Designing an antibody against a Nitrosomonas transposase

The target is a DDE family transposase from Nitrosomonas, possibly a single domain of it: MLNTCVLNAIKFRYILMDNWFASQENFEFILKKKKHFIAALKDNRLVALSREDKKQGRFVRISELGLTDKQAVRGWLRGFEQEVLLVRQIFTNKDGSTGWLNLVCSDLTCDGEYAATIYQKWWKVEEFHKSPKSNAGLRNRQPVR

The starting antibody Fv, numbered sequentially along each chain, is: VH: QVQLLESGAELARPGASVKLSCKASGYRFAYNWMQWVRQRPGQGLEWIGAIYPESGSTRYSQKFKGKATLTADTSSSTASMQLSSLASEDSAVYYCARLQNNEGYWGQGTSVTVSS VL: DIQMTQSPSSLSASLGGKVTITCKANQDIRKQVAWYQHKPGKGPRLLIYYSRILSSGISSRFSGSGSGRDYSFSISNLEPEDAATYYCLQYYNKLLTFGGGTKLEIK

Structure prediction before any mutation:
Amino acid sequence: MLNTCVLNAIKFRYILMDNWFASQENFEFILKKKKHFIAALKDNRLVALSREDKKQGRFVRISELGLTDKQAVRGWLRGFEQEVLLVRQIFTNKDGSTGWLNLVCSDLTCDGEYAATIYQKWWKVEEFHKSPKSNAGLRNRQPVR
Amino acid sequence: QVQLLESGAELARPGASVKLSCKASGYRFAYNWMQWVRQRPGQGLEWIGAIYPESGSTRYSQKFKGKATLTADTSSSTASMQLSSLASEDSAVYYCARLQNNEGYWGQGTSVTVSS
Amino acid sequence: DIQMTQSPSSLSASLGGKVTITCKANQDIRKQVAWYQHKPGKGPRLLIYYSRILSSGISSRFSGSGSGRDYSFSISNLEPEDAATYYCLQYYNKLLTFGGGTKLEIK
Repeated sequence: MLNTCVLNAIKFRYILMDNWFASQENFEFILKKKKHFIAALKDNRLVALSREDKKQGRFVRISELGLTDKQAVRGWLRGFEQEVLLVRQIFTNKDGSTGWLNLVCSDLTCDGEYAATIYQKWWKVEEFHKSPKSNAGLRNRQPVR
Repeated sequence: QVQLLESGAELARPGASVKLSCKASGYRFAYNWMQWVRQRPGQGLEWIGAIYPESGSTRYSQKFKGKATLTADTSSSTASMQLSSLASEDSAVYYCARLQNNEGYWGQGTSVTVSS
Repeated sequence: DIQMTQSPSSLSASLGGKVTITCKANQDIRKQVAWYQHKPGKGPRLLIYYSRILSSGISSRFSGSGSGRDYSFSISNLEPEDAATYYCLQYYNKLLTFGGGTKLEIK
């Protein structure tokens, strides 16, 4: 059964970040440590869908890819050499409105549904450990150490 | 390297059922959708459905709901498709495939022949 | 289910020429279109995805374009090995749909 053992192995393999910590430097540090990352990205983060587009400086905003919920595509972040998995996650807020996250995952062996699931399980655990005061402001995410 | 090895050819009578299998290697089988596609003689490719092996979650083309049943066994890295209530129009080559993440890996195809 | 109308169903062309095949979806599929080559006795081969991106190792003689509902695929400088059946595939909503196919003959 996919339980605590699998989730623990997933946490061991992946460093999870919000958009505040989703810098090229942090990504490179994580890969140097032989880990993968899953990070949230701002809507305006620039991406290329082919190596040729990257070489020619043809970038688009990740929000403009038109990805549906948990759909993924391989691509490149501007300024980052490794091919990554770009994923959109769409969710419904408690008030019935639609929200989304743009995710990037360094592990090309998984699909968007897996990457999104890992990210949301981390987010749920983080909310469990938050103090009441930290929930009053911006969402906090653990920085990569 | 990704490899999808399908089961052997099947010969069946109308009304019977067959179960086709697809053994995967070279990737994490449990965490990737497996697709099934058929091609009838002289016809184009038709998508049947997909399964996510870890959860058993399935999606089916409307045409194949009630005809095809998809399962997966993560311990053996094997996806299976059962075709029920076979009719002559179900005679085809059936493929398993990985079509996500902009990949196109296909099994060799399994021939199913339905004849009276 | 999303419908994909592919045309023409067959065509014939000369070596060194160029051909164009189209697919029209019955709704906006946001460039989530792939193009496959299928030869008898072989599995289908992915050529193009996301409407325009060449799959790894695919010749730049193949190209794709389009958005919304309307998509095109072209082969330039035709070679004898290009004789095959070609399919579009939409993958927008995880309920995949192939076009009807286009059989290309090289004269």

Every structure and every change in binding described here is predicted, not measured.

Is the target predicted to be bound less tightly after heavy-chain N101I? Yes, less tightly. In the starting design, this CDR-H3 asparagine lies against the target's L85 and D111 and hydrogen-bonds to the backbone of its C110. Isoleucine branches close to the main chain and has no polar group, so it may fit poorly where a backbone needs a partner. The variant cannot be placed reliably, leaving its new contacts unknown.

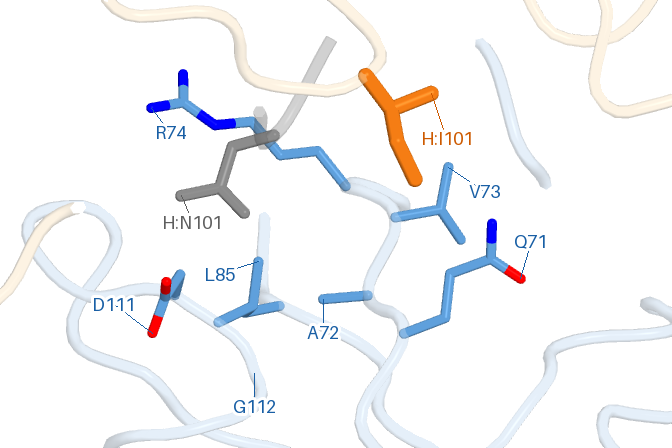
Heavy-chain N101I overlaid on the earlier pose near target L85 and D111, with the old side chain gray, the new one orange and target residues blue. Only one of the repeated predictions is pictured each time, with dashes for its possible hydrogen bonds; the description keeps to bonds found in a majority of the models.

Should we expect heavy-chain N101S with light-chain Y50F/Y92M to leave binding intact, or change it? Change it, for the worse. Light-chain Y50, in CDR-L2, rests on the target's L49 and L65 and hydrogen-bonds to the L65 backbone, while Y92, in CDR-L3, leans on the target's T68 and bonds to it through the main chain. Phenylalanine lacks the hydroxyl, methionine lacks the ring, and serine has less reach than asparagine. With no dependable pose, the blame cannot be divided.

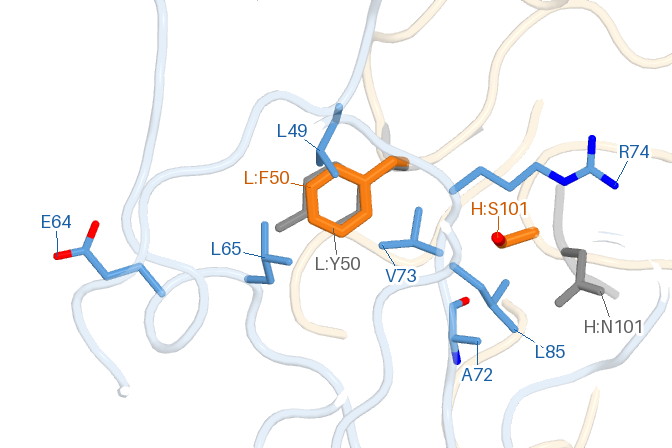
Heavy-chain N101S and light-chain Y50F overlaid on the earlier pose, near target L49, L65 and L85.

Does the variant with heavy-chain R28N and light-chain Y50K/Y92F bind more tightly in the model than the current lead, still the starting design? No, far less tightly. Heavy-chain R28, in CDR-H1, forms a salt bridge with the target's D107 and a hydrogen bond with T109, despite the like charge of R13 nearby. Asparagine cannot keep that bridge, and lysine at light-chain 50 would put a charge beside two target leucines. Either could hurt, but no clear pose emerges to tell us.

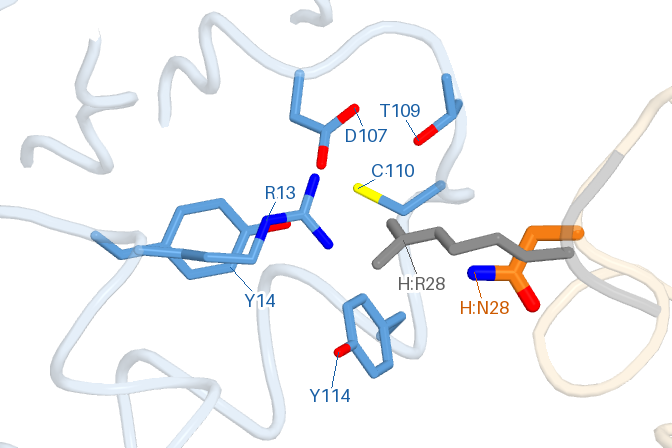
Heavy-chain R28N overlaid on the earlier pose, near target R13, D107 and T109.

Is the variant with heavy-chain Y31F/E103S and light-chain Y50A expected to hold the target more tightly? Seemingly not; its grip loosens sharply. Heavy-chain Y31 sits against the target's Y114, and E103 pairs with the target's R74. Phenylalanine keeps a ring, but serine gives up the charge pair, and alanine removes most of the side chain covering the target's leucines. The variant's position is uncertain, and no single mutation can be held responsible.

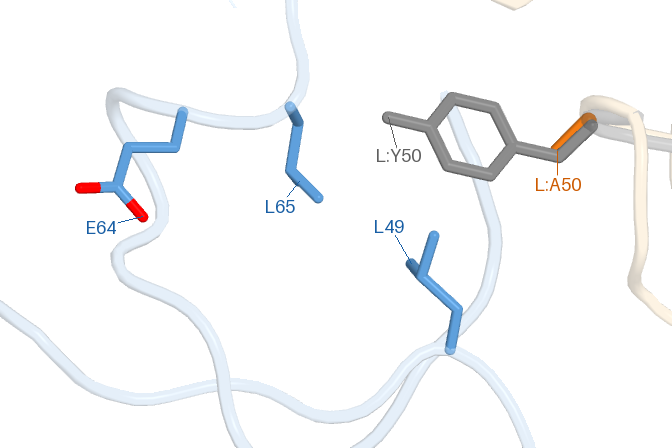
Light-chain Y50A overlaid on the earlier pose, near target L49 and L65.

Will predicted binding be weaker after light-chain Y50L alone? Yes, much weaker, and the model finds no convincing placement. Leucine looks a natural partner for the target's L49 and L65, but it is shorter than tyrosine, is not flat, and cannot hydrogen-bond through its side chain. This site appears to need more than hydrophobicity, which fits the losses in variants carrying phenylalanine, lysine or alanine here.

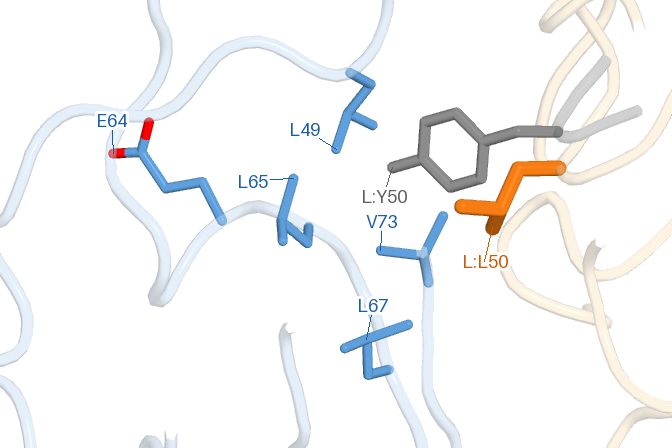
Light-chain Y50L beside target L49, L65 and L67.

Should light-chain I53L/Y91G/Y92G preserve computed binding, or shift it? Shift it, for the worse. I53 nestles against the target's L49 and S50, while Y91 and Y92 use their backbones to hydrogen-bond to its Q71 and T68. Glycine could in principle keep those bonds, but two in a row may make CDR-L3 too flexible, and leucine alters the shape facing L49. Without a trustworthy pose, these remain guesses.

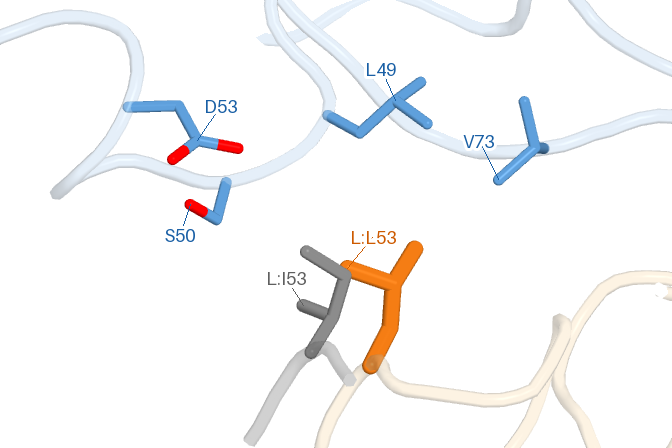
Light-chain I53L beside target L49, S50 and D53.

Is the light-chain R30E variant predicted to bind more tightly than the current lead? No, less tightly. This CDR-L1 arginine lies over the target's G66 without forming a salt bridge. Glutamate may cover the glycine less well, or its negative charge may be unwelcome. The variant has no reliable pose, so the contacts do not settle the cause.

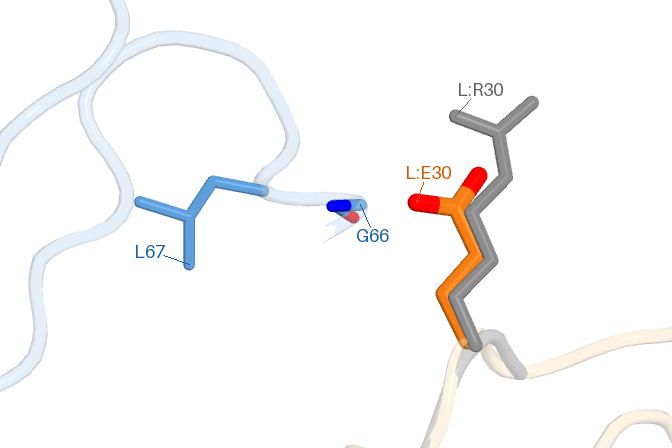
Light-chain R30E overlaid on the earlier pose, near target G66 and L67.

Does the variant with heavy-chain N101W and light-chain R52E/Y92L grip the modelled target more firmly? Apparently not; its hold weakens greatly. Light-chain R52 forms a salt bridge with the target's D53, so glutamate would set acid against acid. Tryptophan adds considerable bulk at heavy-chain 101, and leucine replaces the ring over the target's T68. All are plausible costs in a variant that cannot be positioned with confidence.

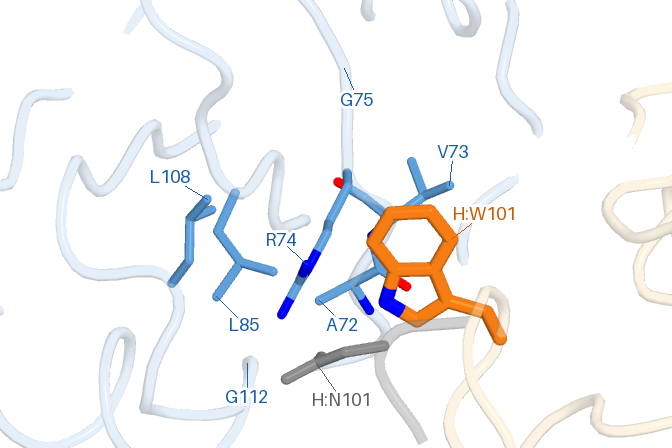
Heavy-chain N101W overlaid on the earlier pose, near target V73, R74 and L85.

Will the target be held less tightly in the prediction after heavy-chain E103G with light-chain I53L/Y92R? Yes, far less tightly. Glycine removes the salt bridge to the target's R74 and may loosen CDR-H3, while the light-chain mutations reshape the surfaces meeting its L49 and T68. The binding geometry is unresolved, and the three effects cannot be separated.

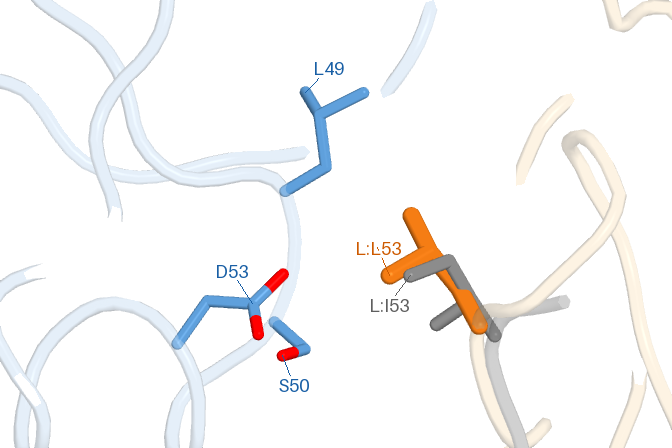
Light-chain I53L beside target L49, S50 and D53.

Should we expect light-chain Y91K to leave binding as it is, or alter it? Leave it about as it is. Lysine makes the same backbone hydrogen bond to the target's Q71 that tyrosine does. A contact made through the main chain can survive a very different side chain, which probably explains the tolerance. With no gain, the starting design remains the current lead.

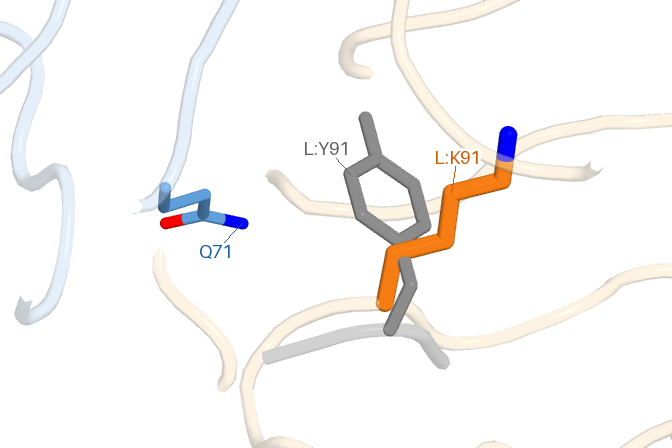
Light-chain Y91K beside target Q71.

Does the variant with heavy-chain W33K/N101Y and light-chain Q32S have tighter predicted binding than the current lead? No, much looser. Heavy-chain W33 both presses against and hydrogen-bonds to the target's E113, and light-chain Q32 does the same with Q71. Lysine could pair with E113 but lacks the broad ring, serine may fall short of Q71, and tyrosine may crowd heavy-chain position 101. No firm pose is available to test these ideas.

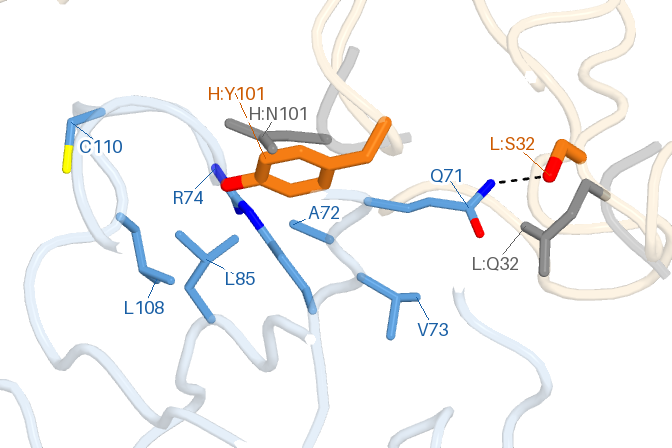
Heavy-chain N101Y and light-chain Q32S near target Q71, V73 and L85.

Is the light-chain R52Y variant computed to hold on more tightly? Seemingly yes. Arginine's salt bridge with the target's D53 gives way to a tyrosine that only grazes that residue, so the contacts do not explain the gain. One possibility is that an exposed salt bridge is worth little once the cost of shedding water and ordering a flexible arginine is paid. This variant becomes the current lead.

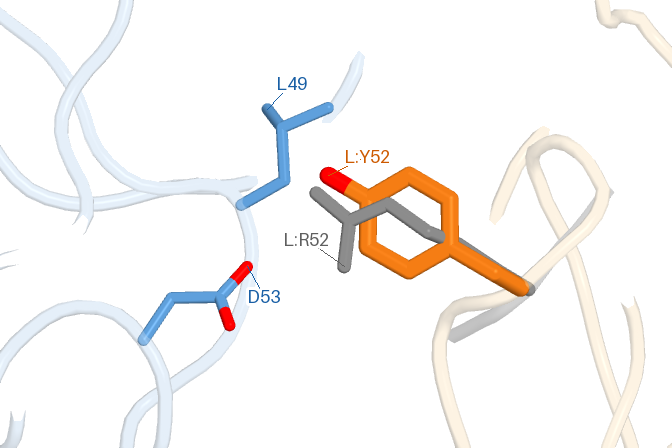
Light-chain R52Y beside target L49 and D53.

On this new background, is the target predicted to be bound less tightly after heavy-chain N101I? Yes, far less tightly. In the current lead, the asparagine only brushes the target's A72 and V73, yet the isoleucine variant again lacks a credible pose. Such light contact hardly accounts for the loss, so asparagine may also help CDR-H3 keep its shape.

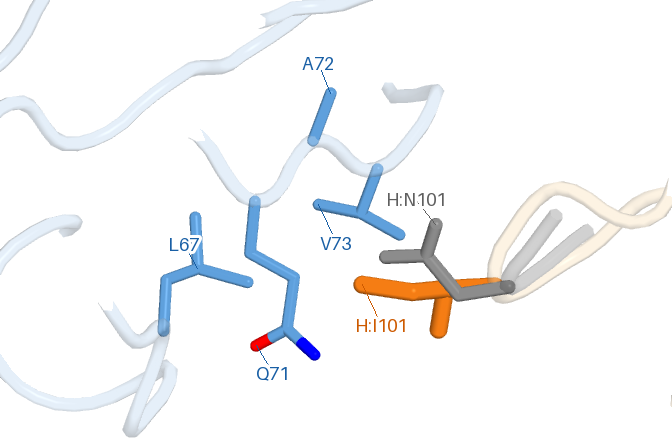
Heavy-chain N101I beside target Q71, A72 and V73.

Should heavy-chain Y31H with light-chain R30F/Y91V leave modelled binding intact, or change it? Change it, for the better. Each new residue keeps its predecessor's contact: histidine against the target's Y114, phenylalanine over G66, and valine's backbone bonded to Q71. Elsewhere, heavy-chain N32 loses contacts with the target's C110 and D111, and light-chain Y49 loses a hydrogen bond to the target's L49 backbone. A flat ring may suit the exposed glycine, but the contacts neither explain the gain nor single out a mutation. All three carry forward.

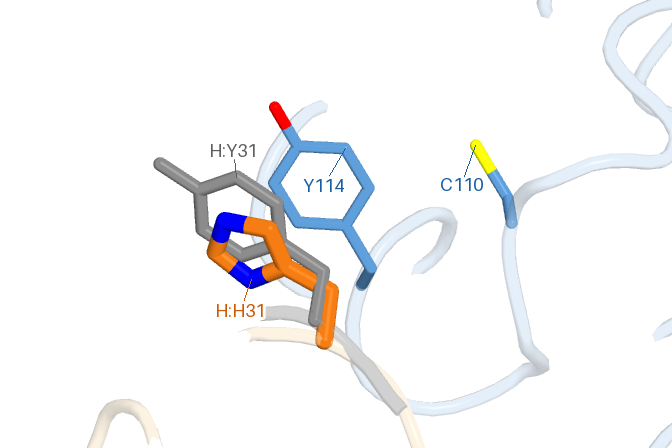
Heavy-chain Y31H beside target C110 and Y114.

Is the heavy-chain Q100G variant expected to bind more tightly than the current lead? Yes, more tightly. The glutamine makes only glancing contact with the target's D111, and glycine makes no lasting contact at all. Meanwhile, heavy-chain R28 gains a hydrogen bond to the target's T109 backbone, and heavy-chain E103 loses its salt bridge with R74. Removing the side chain may let CDR-H3 and its neighbors settle more comfortably. The mutation is kept.

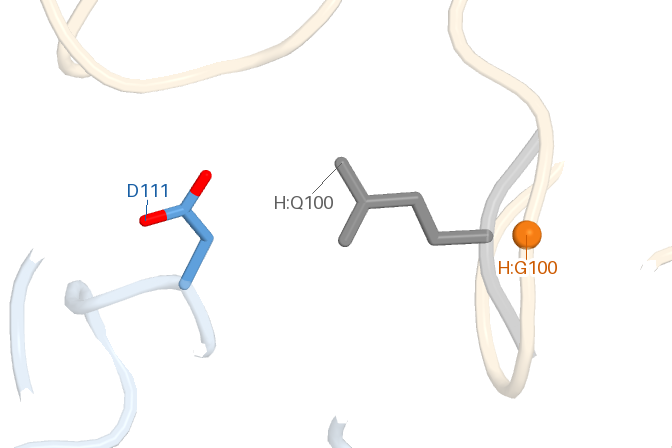
Heavy-chain Q100G beside target D111.

Does the light-chain Y52H variant hold the target more tightly in the model? Seemingly not; its grip loosens. In the current lead, this tyrosine both hydrogen-bonds to the target's D53 and packs against it, whereas histidine keeps only the bond. Heavy-chain N101 also loses its hydrogen bond to the target's A72 backbone, and the like charges of heavy-chain R28 and target R13 come close. The larger ring probably supplies useful packing, so tyrosine stays.

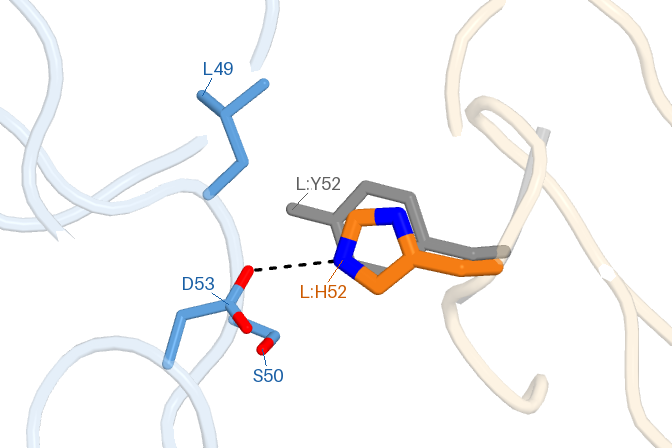
Light-chain Y52H beside target L49, S50 and D53.

The best design carries heavy-chain Y31H/Q100G and light-chain R30F/R52Y/Y91V. It has a confidently modelled interface and is predicted to bind far better than the starting antibody.

Its sequence is: VH: QVQLLESGAELARPGASVKLSCKASGYRFAHNWMQWVRQRPGQGLEWIGAIYPESGSTRYSQKFKGKATLTADTSSSTASMQLSSLASEDSAVYYCARLGNNEGYWGQGTSVTVSS VL: DIQMTQSPSSLSASLGGKVTITCKANQDIFKQVAWYQHKPGKGPRLLIYYSYILSSGISSRFSGSGSGRDYSFSISNLEPEDAATYYCLQVYNKLLTFGGGTKLEIK

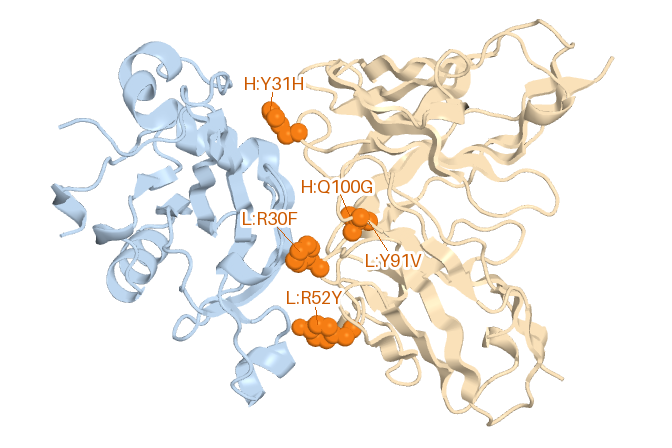
The final complex, with the target pale blue, the binder pale orange and side chains that differ from the start shown as orange spheres.

So what does this target want from a binder? In the light chain, the predictions favor tyrosine at 50 against the target's L49 and tyrosine at 52 against D53, with I53 covering L49 and S50. Light-chain F30 lies over the target's G66, while Q32 supplies hydrogen bonds to G66 and Q71. Light-chain 91 works through its backbone and accepts quite different side chains, Y92 adds packing on the target's T68, and K94 pairs with its E113.

In the heavy chain, the favored arrangement has R28 reaching the target's D107 and T109, a ring at 31 against Y114, and the polar aromatics W33 and Y52 bonding to E113 and D111, respectively. CDR-H3 does best with glycine at 100, followed by asparagines at 101 and 102 that bond to the target's backbone at A72 and R74. Many of these positions were changed only in combination or not at all, so their preferences are less certain.

The clearest things the predictions discourage are isoleucine at heavy-chain 101 and, in the light chain, leucine at 50, glutamate at 30 and histidine in place of tyrosine at 52. They favor well-fitted rings and hydrogen bonds to the target's backbone, even where a salt bridge is given up along the way.